Side-chain recognition between a minibinder and the transhydrogenase alpha subunit

The target, from the alpha subunit of NAD/NADP transhydrogenase: MPAVNFKLRWPDGQEMSGYSPSTIIYEHLCAGSSYALEDFILRAENALNAASERVKDVKGFYCSSAMDTLSALRYHARGFEGGQVQILDMQTAHAGQVNSGWSSF

The starting design, an 83-residue minibinder: SSDDDDFNLKDALKKLKDLKDELEDVSENELAKIMIKHVDEPIPHVQKALDEDAPEEKQEDLYEVAMFSIPNKKENLEILKKS

The binder's second and third helices lie across a target site that includes a strand carrying S17 and Y19, a loop from F61 to S64, a helical stretch from S65 to Y75, and a further loop around V98. All structures are computed, and each effect reported here rests on a prediction about the interface, not on a measurement. Swaps always refer to binder residues, and each candidate is built from, and compared with, the best design so far.

1. The first swap is E75K, in helix 3, where the glutamate rests against target S17 and hydrogen-bonds to it. Computed binding goes down, and the starting design stays. The complex is not modelled reliably enough to read new contacts. Lysine cannot accept a hydrogen bond as glutamate does, which may matter in this particular setting.

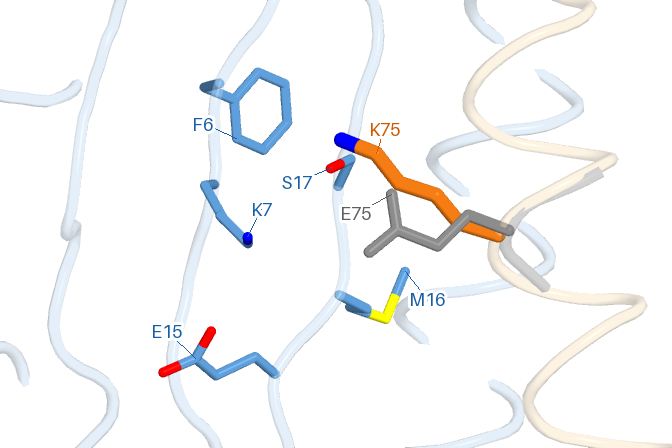
The E75K swap near target M16 and S17, with the old side chain gray, the new one orange and target residues blue. Only one of the repeated predictions is pictured each time, with dashes for its possible hydrogen bonds; a bond that most other predictions lack is treated as absent in the text.

2. L62E/E64L alters two helix 3 residues: L62 lies against target F61, and E64 forms a salt bridge with target K59. Predicted binding is reduced, the binder's placement becomes uncertain, and the pair is dropped. A charge beside an aromatic ring and a leucine beside a lysine both look like poorer matches, but their effects cannot be separated.

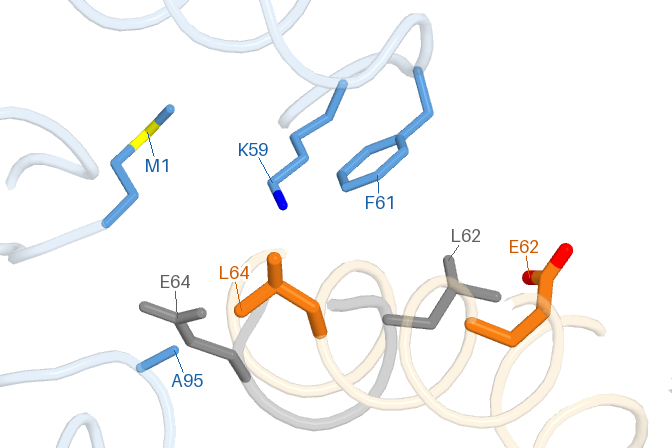
L62E/E64L beside target K59 and F61.

3. K15D/N29Q/E64M spans three regions. K15, in helix 1, has no lasting target contact, loop residue N29 hydrogen-bonds to target Y75, and E64 pairs with target K59. Computed binding goes down, so the starting design remains. No dependable geometry emerges. The longer glutamine may misplace its amide, and methionine cannot form a salt bridge, but neither is tested alone.

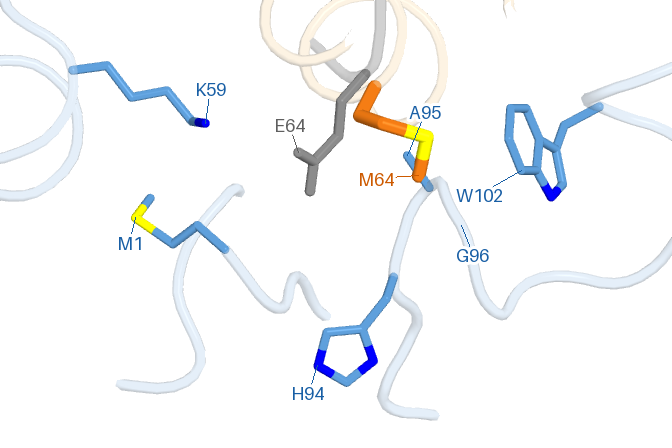
E64M with target K59, H94 and A95.

4. F68A removes a helix 3 ring that sits against target Y19 and V98. Predicted binding is improved, and this becomes the best design so far. Alanine still touches target Y19 but no longer reaches V98. Since a smaller side chain does better despite losing a contact, the phenylalanine probably crowds this spot.

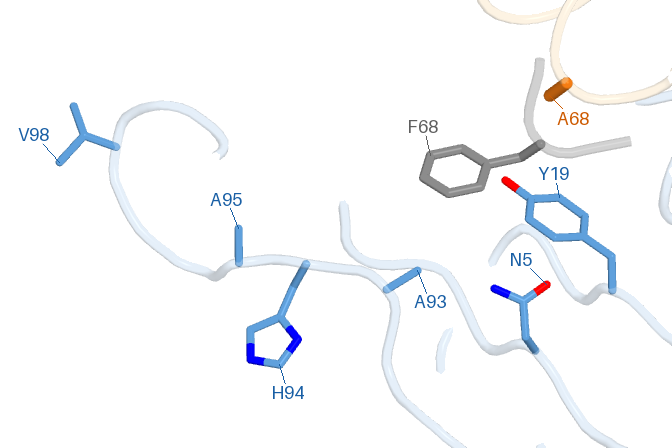
F68A among target Y19, A95 and V98.

5. In H38K/A68H, the helix 2 histidine being replaced nestles against target S64, M67 and D68 and hydrogen-bonds to the last, while the alanine touches target Y19. Computed binding goes down sharply, and the F68A design is retained. The model cannot settle on a bound arrangement. A ring at binder position 68 may restore the crowding, and lysine may fit poorly in place of H38 despite the nearby acid.

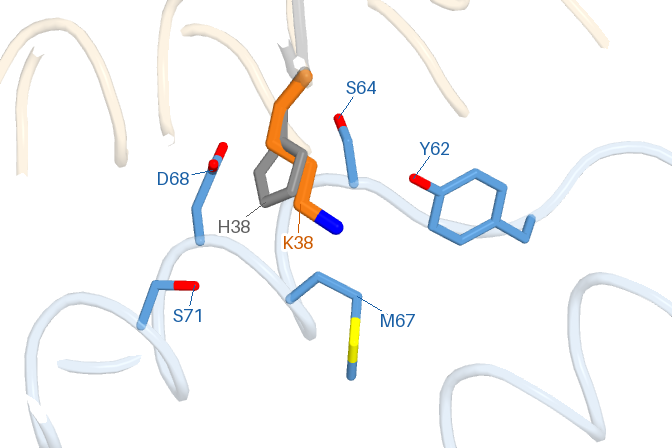
H38K facing target S64, M67 and D68.

6. S69V/E75P changes two polar residues of helix 3. S69 lies against target S64 and S65 and hydrogen-bonds to S64, while E75 bonds to both side chain and backbone of target S17. Predicted binding is greatly reduced, with no trustworthy complex, and neither swap is kept. Valine has no hydroxyl to offer, and proline, lacking a backbone amide hydrogen, probably disturbs the helix.

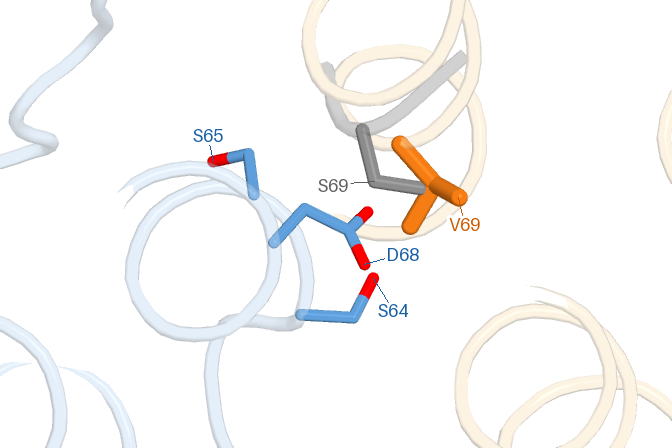
S69V next to target S64, S65 and D68.

7. M35L/E75K combines a helix 2 swap, where methionine only grazes target D68, with replacement of the glutamate bonded to target S17. Computed binding goes up, and both swaps are carried forward. L35 now rests on target D68, while K75 bonds to the backbone of target S17 and lies along V98 and S100. The binder shifts: its N72 gains contact with target Y19 and a hydrogen bond to the S65 backbone, while its A68 leaves target Y19 and its S69 draws back from target S65. E75K alone was unfavorable in candidate 1, so its value seems to depend on M35L, the earlier F68A, or both.

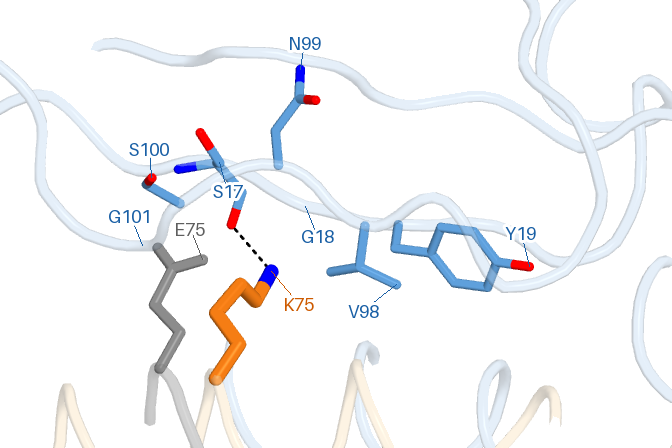
E75K between target S17, V98 and S100.

8. S69P/K75P replaces a serine that brushes target C63, S64, S65 and D68, along with the lysine spanning target S17, V98 and S100. Computed binding goes down steeply, leaving candidate 7 as the best design so far. New contacts cannot be assigned with confidence. Two prolines probably distort helix 3, which carries much of the interface.

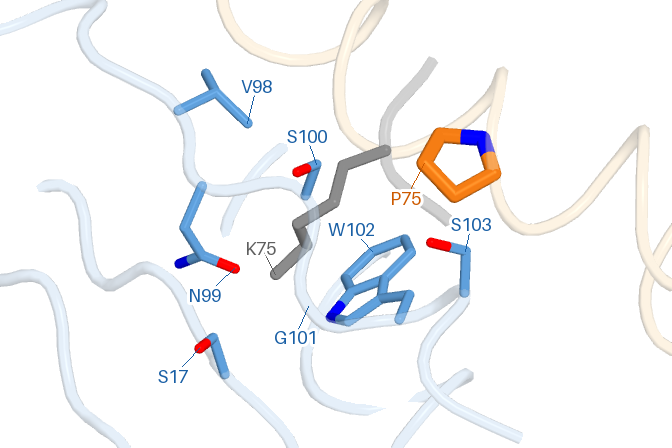
K75P near target S17, V98 and S100.

9. L31Y/K58V involves a helix 2 leucine seated among target S71, A72 and Y75, and a helix 3 lysine leaning on target F61. Predicted binding is reduced by a wide margin, and the pair is discarded. The binder finds no reliable placement. Tyrosine may be too large for the leucine's seat, although the shorter, less helix-friendly valine could also contribute.

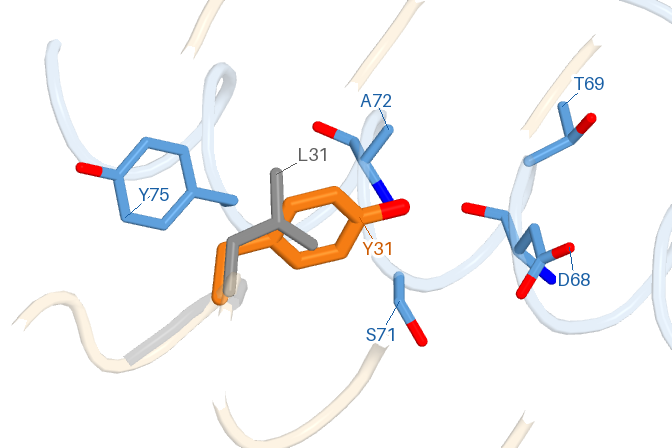
L31Y against target S71, A72 and Y75.

10. K75R/N76I/I79M reworks the far end of helix 3. K75 contacts target S17, V98 and S100, N76 scarcely reaches target D68 and A72, and I79 lies on target W102. Computed binding goes up, making this the best design so far. R75 keeps the backbone bond to target S17 and rests on that residue instead of V98 and S100. I76 settles against target D68 and A72, and M79 meets target M16. Better nonpolar packing is a plausible cause, though no single swap can be credited.

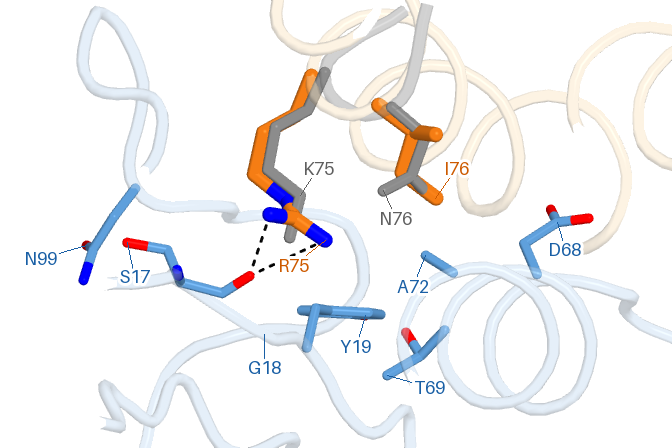
K75R/N76I with target S17, D68 and A72.

11. S69D/P71A exchanges the serine skimming target C63, S64, S65 and D68, and a helix 3 proline that sits against target G96 and V98. Predicted binding is essentially unchanged, so candidate 10 stands. D69 hydrogen-bonds to the side chains and backbones of target S64 and S65, while A71 keeps only the V98 contact. Binder A68 regains target Y19, and binder V65 loses target K59. The new bonds may be offset by lost packing.

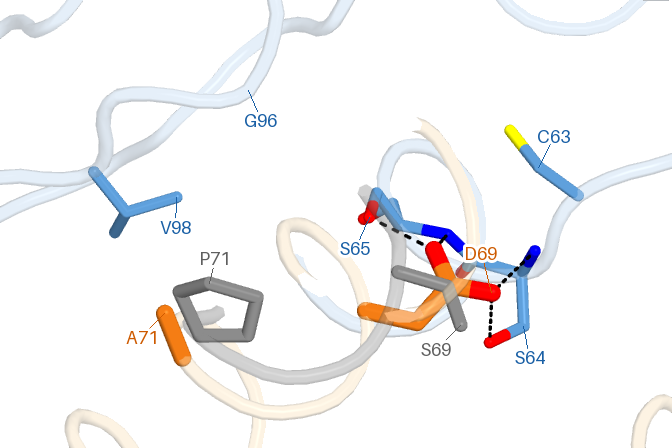
S69D/P71A with target S64, S65, G96 and V98.

12. L31Y/L62G replaces two leucines, the first set against target S71, A72 and Y75 and the second against target F61. Predicted binding is strongly reduced, no convincing complex forms, and both leucines stay. Glycine removes a side chain and tends to loosen a helix. L31Y is common to two large losses, which suggests a size limit there, although it always has a partner swap.

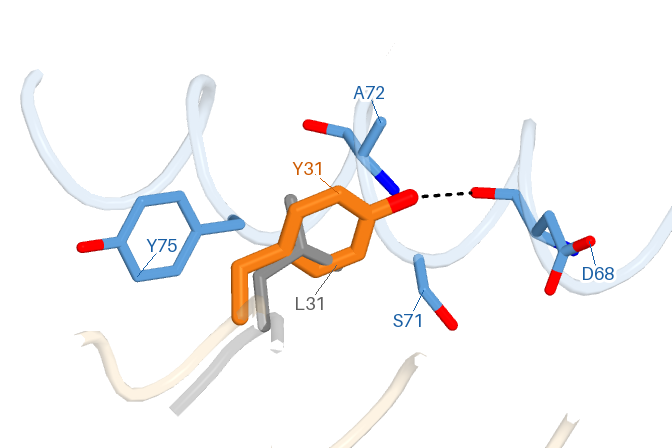
L31Y beside target D68, S71, A72 and Y75.

13. E28K/H38T/S69D changes a loop glutamate with no regular target contact, the histidine that touches target S64 and M67 and bonds to D68, and the serine lying loosely by target S64 and S65. Computed binding stays about level, and the swaps are not adopted. K28 remains out of contact, and T38 keeps the bond to target D68 but loses the packing. D69 again bonds to both target serines. Binder A68 picks up target A95, while binder V65 leaves target F61. Gains and losses may again cancel.

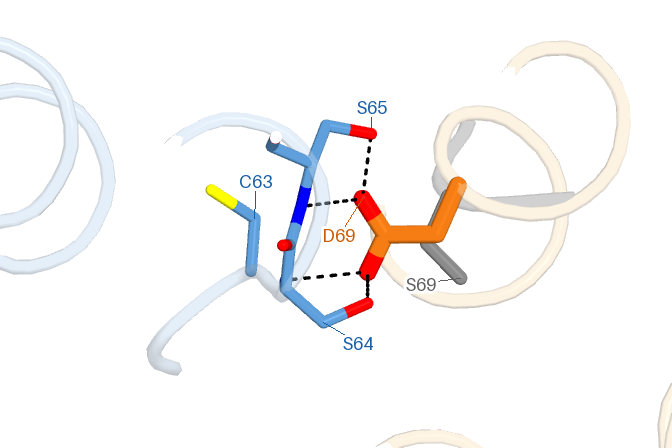
S69D with target C63, S64 and S65.

14. E30Q/K58Q/S69V alters the helix 2 glutamate paired with target R78, the lysine on target F61, and the serine near target C63 to S65. Computed binding goes down, and candidate 10 remains the best design so far. Q30 holds target R78 by only a hydrogen bond, Q58 has no stable partner, and V69 touches target C63. Binder A68 and R75 gain contacts with target S65 and G18 respectively, but binder V65 loses target K59 and C63. Weaker anchoring around the target's F61 loop may be responsible.

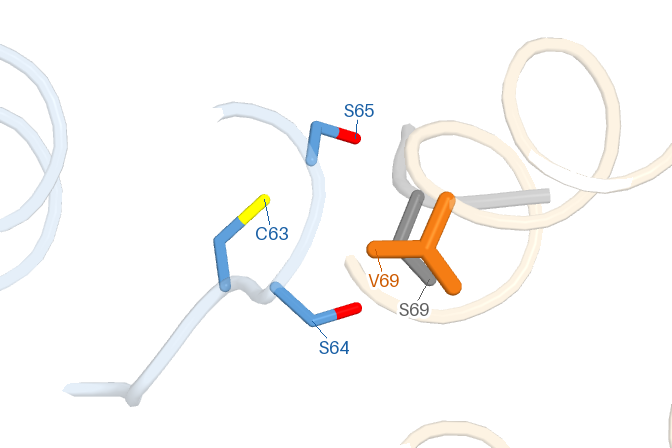
S69V alongside target C63, S64 and S65.

15. S69D/R75K replaces the lightly engaged serine by target S64 and S65, and the arginine bonded to the backbone of target S17. Predicted binding is improved, and both swaps are kept. D69 touches target C63 and bonds to the side chains and backbones of S64 and S65, despite the like charge of target D68 nearby. K75 retains the bond to target S17 and stretches along V98, S100 and G101. Binder M79 adds target G101 and W102, and binder A68 adds target A95. Binder D61 loses target F61, and binder E64 its salt bridge to target K59. The aspartate's bonds probably help when the surrounding packing is preserved, but the lysine's share is not isolated.

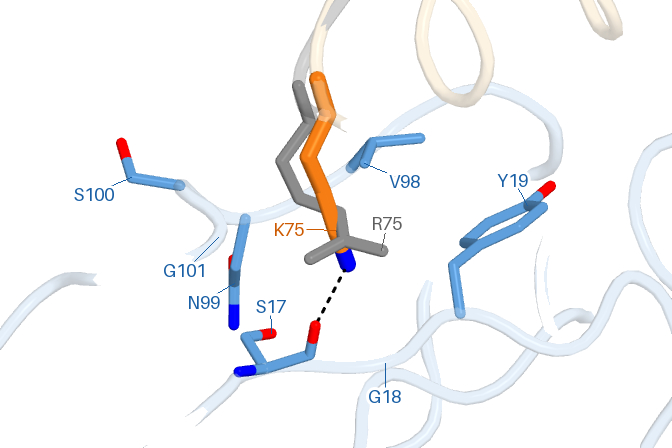
R75K with target S17, V98, S100 and G101.

16. S2N/E30D/S83Q changes both ends of the chain and one helix 2 residue, none now in sustained contact with the target. Computed binding holds roughly steady, and the swaps are left out. N2 stays clear, D30 grazes target R78, and Q83 brushes target Y75 and H76. Such peripheral contacts probably add little.

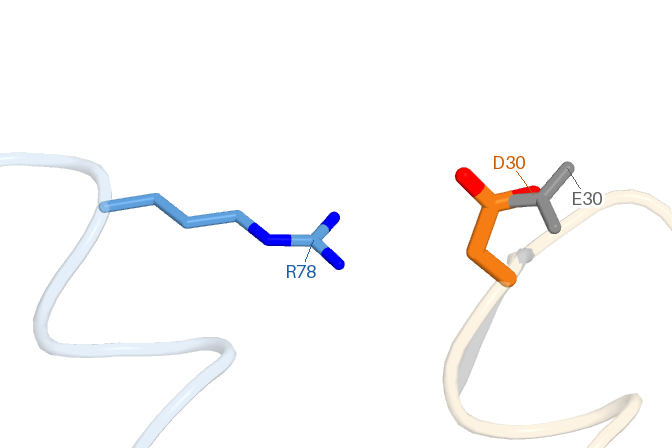
E30D near target R78.

The best design overall is candidate 15, predicted to bind far better than the start through a confidently modelled interface. It carries M35L/F68A/S69D/E75K/N76I/I79M.

Its sequence: SSDDDDFNLKDALKKLKDLKDELEDVSENELAKILIKHVDEPIPHVQKALDEDAPEEKQEDLYEVAMADIPNKKKILEMLKKS

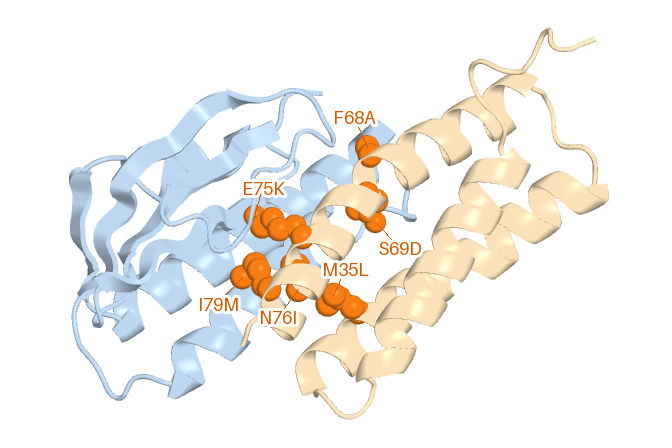
The final complex, with the target pale blue, the binder pale orange and side chains that differ from the start as orange spheres.

Along the target's helix, the predictions favor aliphatic side chains of moderate size: binder L31 against target S71, A72 and Y75, binder I34 on target S71, and binder I76 on target D68 and A72. Binder H38 and K73 give target D68 a hydrogen bond and a salt bridge, while binder N29 and L80 engage target Y75.

At the center, they favor a small residue at binder position 68, the only gain traced to a single swap. Beside it, the aspartate at 69 suits the hydrogen-bond donors of target S64 and S65, and binder N72 bonds to target S65 and T69. Toward the target's V98 to W102 loop, the favored design uses P71 and the long, flexible K75 and M79, with the lysine also bonded to the target's S17 backbone and dependent on its setting.

The predictions argue against a ring at binder position 68. Less firmly, because the swaps came in groups, they also disfavor tyrosine at 31, lysine at 38, valine at 69, proline at 69 or 75, and giving up the leucine at 62.